Biochemist: What are we starting from, and how does it sit? The target is a Nudix hydrolase domain-containing protein: MKHSAGLLLFRHTDLGLEVLLGHMGGPFFTRRDAGAWTVPKGEYDPEEPAWDAARREFQEELGLEPPDGEAVPLGEVRQTNGKIVTAWAVEADLDPATIDPGTFRMEWPPKSGQIQEFPELDRVEWFGLDRARTVIVKAQAAFLDRLAEHST

The starting design is a 93-residue minibinder: SFLEEVMKLLKEAKKLYEKAKKSKNRKASRKEAEELAEKILDLLRRNVPAIYEELKDKIKNKVKKTKDVAEIFDYFIAVLESLAFLMKRPERR

Predicted complex (target, then binder):
Amino acid sequence: MKHSAGLLLFRHTDLGLEVLLGHMGGPFFTRRDAGAWTVPKGEYDPEEPAWDAARREFQEELGLEPPDGEAVPLGEVRQTNGKIVTAWAVEADLDPATIDPGTFRMEWPPKSGQIQEFPELDRVEWFGLDRARTVIVKAQAAFLDRLAEHST
Amino acid sequence: SFLEEVMKLLKEAKKLYEKAKKSKNRKASRKEAEELAEKILDLLRRNVPAIYEELKDKIKNKVKKTKDVAEIFDYFIAVLESLAFLMKRPERR
């Protein structure tokens, strides 16, 4: 079974609770919002503690040191491919313009011989919870509900 | 769902690829390629207009200009596998 771990950054503003999501890069997601935004996360091996993996993957995907704020465990969700995603919420602030994303490579267009490099996450953005629910990867929406319950 | 339609057409493309390899130079195989191209173009136009605009002429030209029909289906497989890969990335990361 495959496991991923991630960090859901959150902050309190005068307009309410906001969370930081990353927009998936590549040709499929370029002009999409619904289902195109994810908690920064990545796969890890069983020997690595999930918390350590969540912080490591945050740095790999965003190019920034993971924040040191208080962590709230959000538990697990199961994605449609059977992968288990574990997340922590961390209270922090972050300037989206400062990311330096990791990349992936693929042949695109198909059969073109052109290998293109795309950012894993091409941008990050702060969302209020209502808007976040409309754009987040479907299975991950449970993390938003759990954060909201904890913050009441 | 869009992914289910992509996977359905991928299975069809793989089946037609194997059929075309066994039955070279049949006019029926080219008609099947033309029909599958229309299905792929419609799927792209409805779900991913930006990719449709990027690939529509490449798909049409592949069907029109390629003599070996099996090669046309191999190209469709690559298109559909690339789409599936990109759509599944949130699930696989």

Structural biologist: Its third and fourth helices lie across target Pro27, Phe28 and the stretch from Phe104 to Lys111, while its tail reaches target Lys41 and Glu120. All structures and binding outcomes here are computational estimates, not measurements.

Biochemist: What does Glu91Ile do, near the end of the binder's fourth helix?

Structural biologist: Predicted binding is essentially unchanged, so the starting design remains the parent, on which the next substitutions are made. Glutamate hydrogen-bonds to target Thr80 and Asn81, whereas isoleucine rests against target Met24 and Leu121. The hydrophobic gain may offset the polar loss.

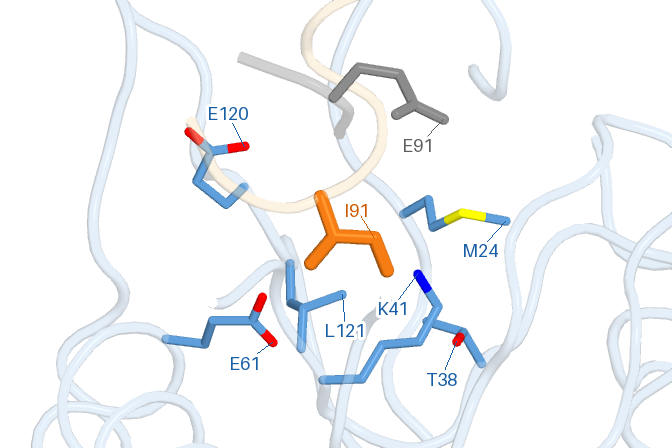
Glu91Ile near target Met24 and Leu121, with the old binder overlaid on the new pose, the old side chain gray, the new orange and target residues blue. Each close-up shows one of several predicted models, with close polar atoms joined by dashes; the text counts only contacts that most of the models share.

Biochemist: And Val48Ser, in a binder loop, together with Arg93Met at the tip?

Structural biologist: Predicted binding is improved, and this becomes the parent. Serine touches target Phe28, as valine does. Methionine gives up arginine's salt bridges to target Glu61 and Glu120, but meets Leu121 and adds a backbone hydrogen bond to Lys83. Either substitution could be responsible.

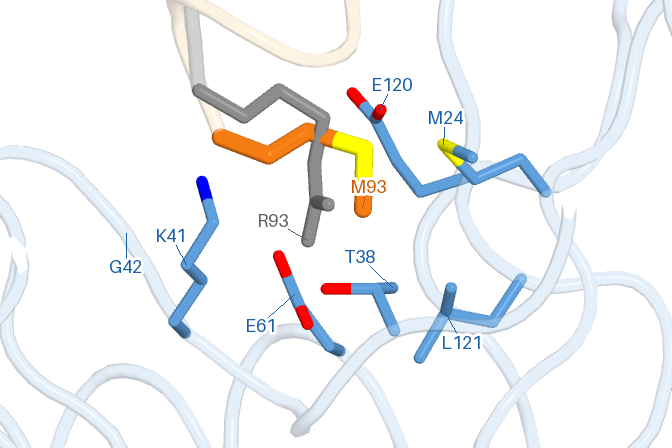
Arg93Met among target Lys41, Glu61, Glu120 and Leu121.

Biochemist: What about Ser48Met in that loop?

Structural biologist: It is predicted to bind far more weakly. Both residues touch target Phe28, so the contacts don't explain it. Perhaps a long side chain fits poorly here.

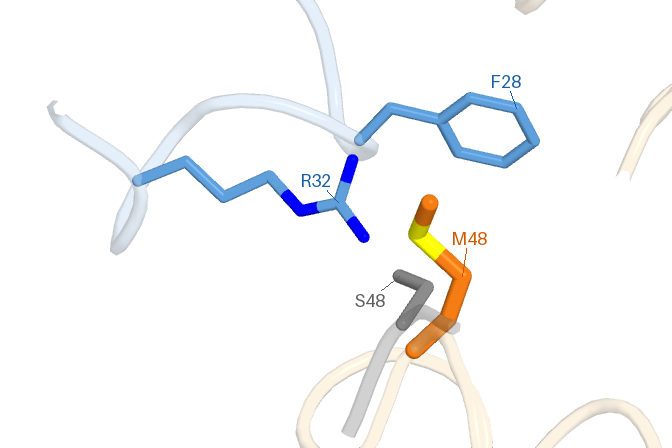
Ser48Met beside target Phe28 and Arg32.

Biochemist: How does Glu54Arg fare in the third helix?

Structural biologist: Predicted binding is greatly reduced. The parent's glutamate lies against target Trp108 and hydrogen-bonds to it. Arginine's side chain cannot accept a bond from the indole NH, a plausible cause, though the variant cannot be placed reliably on the target.

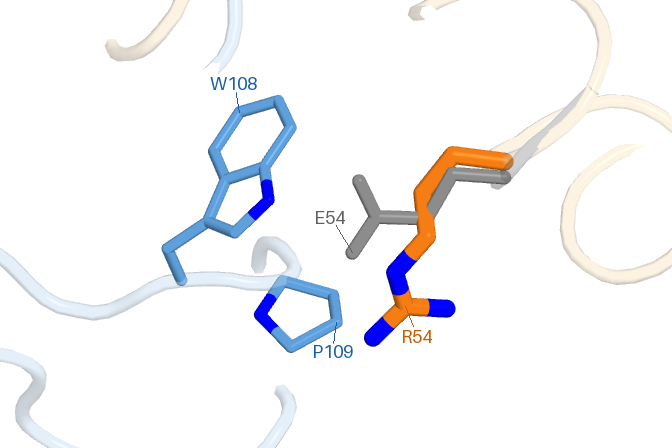
Glu54Arg overlaid on the parent's pose, near target Trp108 and Pro109.

Biochemist: Back in the loop, what does Ser48Asn give?

Structural biologist: Predicted binding is about the same, so serine stays. Asparagine keeps the contact with target Phe28 and adds a hydrogen bond to its backbone. Compact polar residues seem to suit this spot.

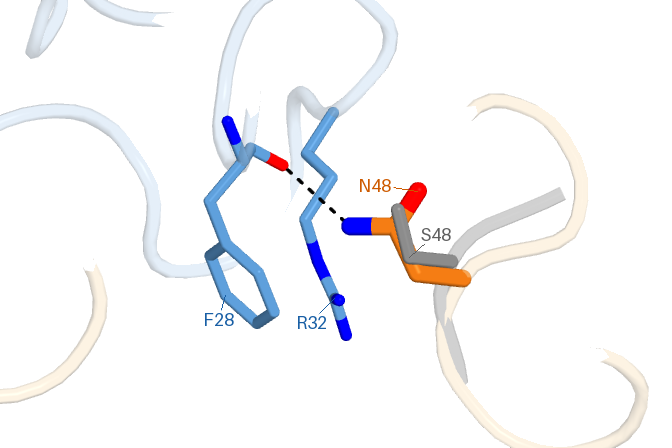
Ser48Asn beside target Phe28 and Arg32.

Biochemist: And Leu55His, in the third helix?

Structural biologist: This is expected to be a much weaker binder. Leucine covers target Trp108 and Pro110, while histidine meets Trp108 and Pro109. Binder Glu54 also loses its hold on Trp108, and binder Lys58 leaves Pro109. A polar ring probably suits this hydrophobic patch poorly.

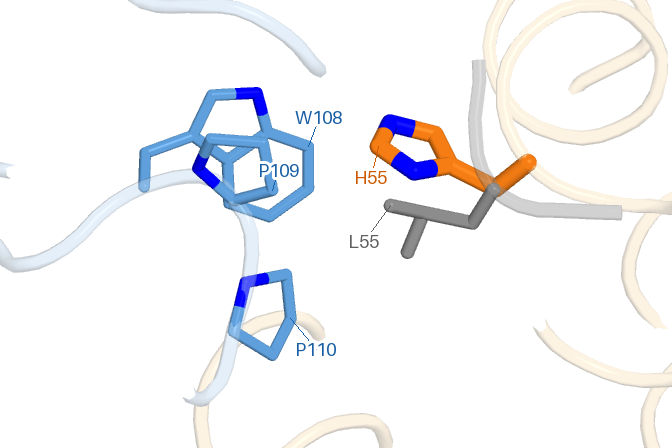
Leu55His with target Trp108, Pro109 and Pro110.

Biochemist: The next round is Ala50Gly, early in that helix. What happens?

Structural biologist: It is predicted to bind more tightly and becomes the parent. Either residue only grazes target Pro27 and Arg31, but the neighbours change. Binder Asn47 now touches target Phe28, Ser48 hydrogen-bonds to that residue's backbone, and binder Glu53 meets target Arg31. Glycine may let this region settle closer, although binder Lys58 loses its contact and Met93 loses backbone bonds to target Ser4 and Lys41.

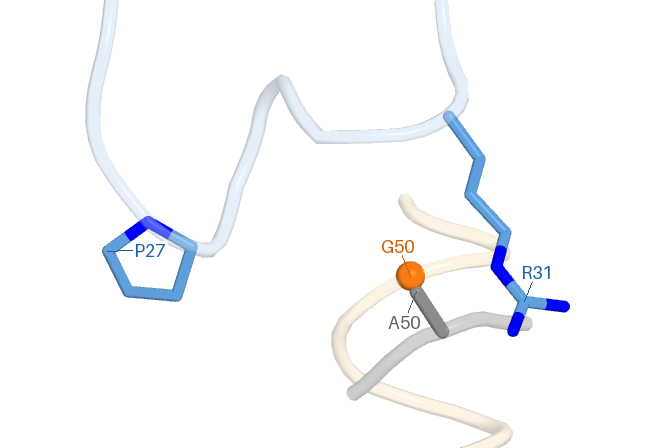
Ala50Gly near target Pro27 and Arg31.

Biochemist: What about Lys60Ile, further along?

Structural biologist: Predicted binding holds level, and the parent stays. Neither residue makes a consistent contact with the target, which probably explains it.

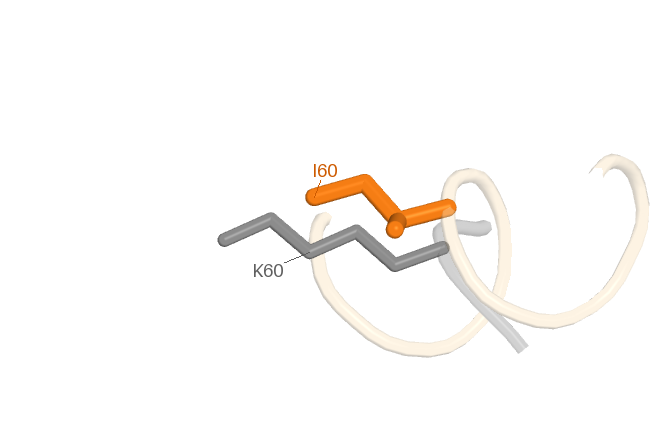
Lys60Ile, with no target residue near enough to draw.

Biochemist: And Ile51Ala, in the same helix?

Structural biologist: Predicted binding is roughly unchanged, so isoleucine is kept. It spans target Pro27, Phe28 and Trp108, whereas alanine reaches only Trp108. Binder Lys58 regains target Pro109, but other contacts lapse, so the tolerance has no clear explanation.

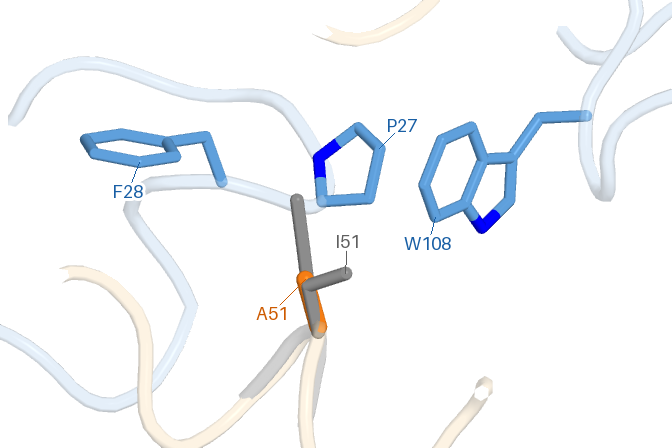
Ile51Ala with target Pro27, Phe28 and Trp108.

Biochemist: What comes of pairing Ser48Lys with Leu55Ile?

Structural biologist: Predicted binding is far weaker, and no trustworthy arrangement of the complex emerges. A long lysine could disturb the fit serine has at target Phe28, or isoleucine's branching could spoil the fit leucine has at Trp108 and Pro110. This round cannot separate them.

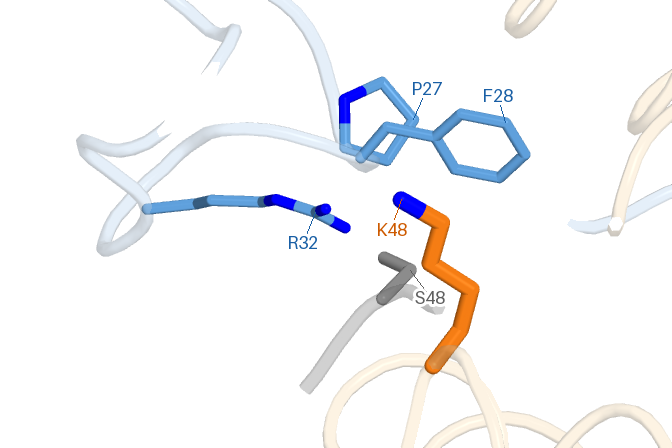
Ser48Lys near target Pro27, Phe28 and Arg32.

Biochemist: How about Ser82Pro, within the fourth helix?

Structural biologist: Predicted binding is sharply reduced. Serine sits against target Trp108, but proline meets Phe28 instead, and binder Phe85 comes off target Met106. Proline lacks the backbone NH that a helix relies on, so it may distort this one.

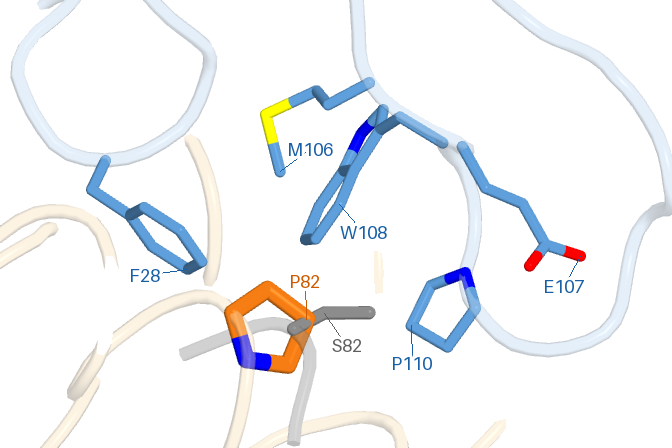
Ser82Pro among target Phe28, Met106 and Trp108.

Biochemist: And Ile51Val with Leu55Phe, in the third helix?

Structural biologist: The pair is predicted to bind more weakly. Valine loses target Phe28, while phenylalanine adds target Pro109 to leucine's contacts, and binder Glu54 loses its hydrogen bond to Trp108. Since position 51 tolerates alanine, I suspect the bulky ring, but its effect isn't isolated.

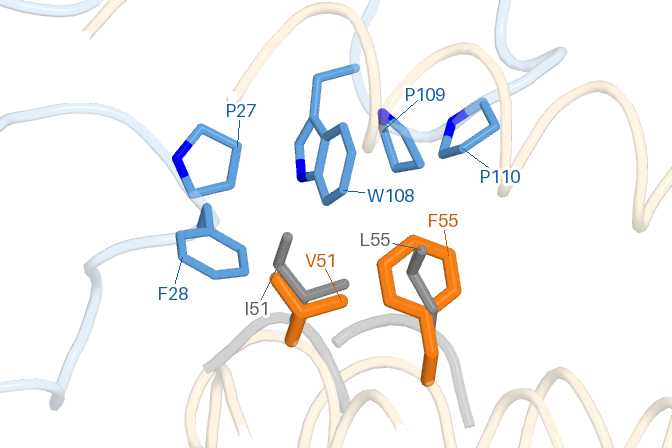
Leu55Phe and Ile51Val with target Pro27, Phe28, Trp108, Pro109 and Pro110.

Biochemist: What does Pro49Lys do at the start of that helix?

Structural biologist: There is no appreciable change in predicted binding, and proline stays. It only brushes target Arg31, and lysine finds no lasting partner, so little seems to be at stake.

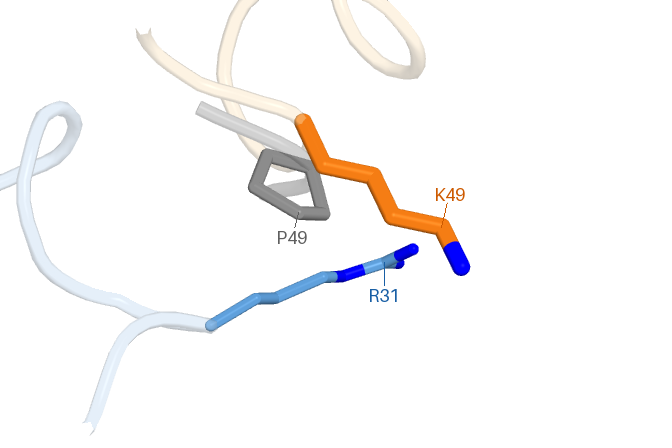
Pro49Lys near target Arg31.

Biochemist: And Pro90Ala, in the fourth helix?

Structural biologist: Predicted binding is stronger, making this the parent. Proline touches target Glu43 and bonds through its backbone to Lys83. Alanine instead nestles against target Phe29, and binder Met93 regains its backbone bond to target Lys41. A more regular helix may position the tail better.

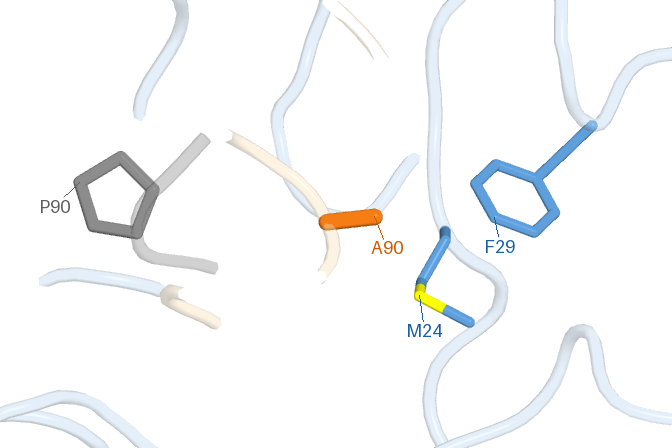
Pro90Ala near target Met24 and Phe29, with the old binder overlaid on the new pose.

Biochemist: What about Leu86Met in that helix, with Met93Thr at the tip?

Structural biologist: Predicted binding is reduced. Position 86 trades target Phe104 for Trp108, and binder Phe85 also leaves Phe104. Threonine keeps the backbone bond to target Lys41 but lacks methionine's contacts with Met24, Glu120 and Leu121. Lost packing at either site could account for it.

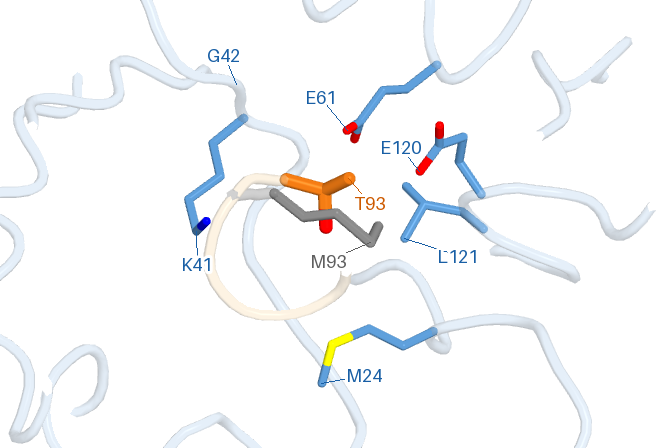
Met93Thr among target Met24, Lys41, Glu120 and Leu121.

Biochemist: And Asn47Val in the second helix, with Arg92Pro in the fourth?

Structural biologist: That is expected to be a weaker binder. Valine preserves asparagine's contacts with target Phe28 and Arg32. Position 92 moves from target Glu43 and Lys83 to Gln79, Thr80 and Asn81, and its neighbours lose backbone bonds to target Lys83 and Lys41. This suggests a displaced tail, though valine may contribute.

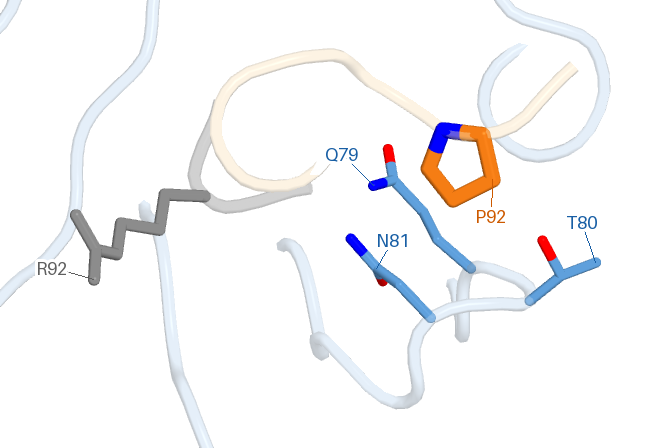
Arg92Pro near target Gln79, Thr80 and Asn81, with the old binder overlaid on the new pose.

Biochemist: Which design comes out best overall?

Structural biologist: The one carrying Val48Ser, Ala50Gly, Pro90Ala and Arg93Met. Its interface is modelled with confidence, and it is predicted to bind far more tightly than the start: SFLEEVMKLLKEAKKLYEKAKKSKNRKASRKEAEELAEKILDLLRRNSPGIYEELKDKIKNKVKKTKDVAEIFDYFIAVLESLAFLMKRAERM

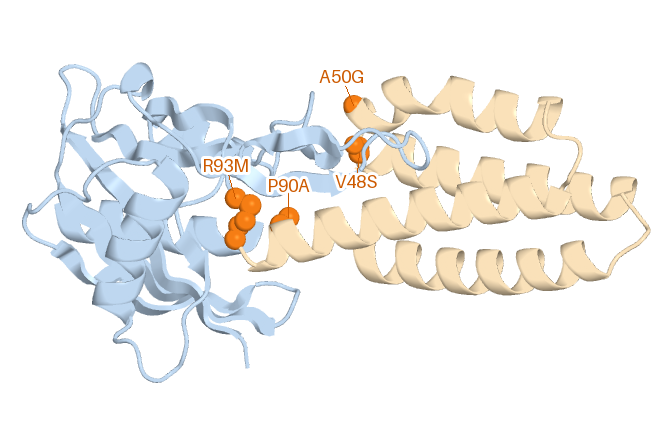
The whole final complex, with the target pale blue, the binder pale orange and side chains that differ from the start as orange spheres.

Biochemist: So what does this target want from a binder?

Structural biologist: The predictions favor a close fit around target Trp108 and Phe28. At Trp108, that means a hydrogen-bond acceptor like binder Glu54, with leucine at 55. Near Phe28, it means a compact polar residue at binder position 48 and glycine at 50. They also favor alanine at 90, with hydrophobic Phe85 and Leu86 over target Phe104 and Met106, and Met93 against target Met24 and Leu121, though those hydrophobic residues' separate contributions are unresolved.

Binder positions 49, 51, 60 and 91 tolerate the single substitutions tried. The predictions argue against long side chains at 48, arginine at 54, histidine and possibly other rings at 55, and proline in the fourth helix.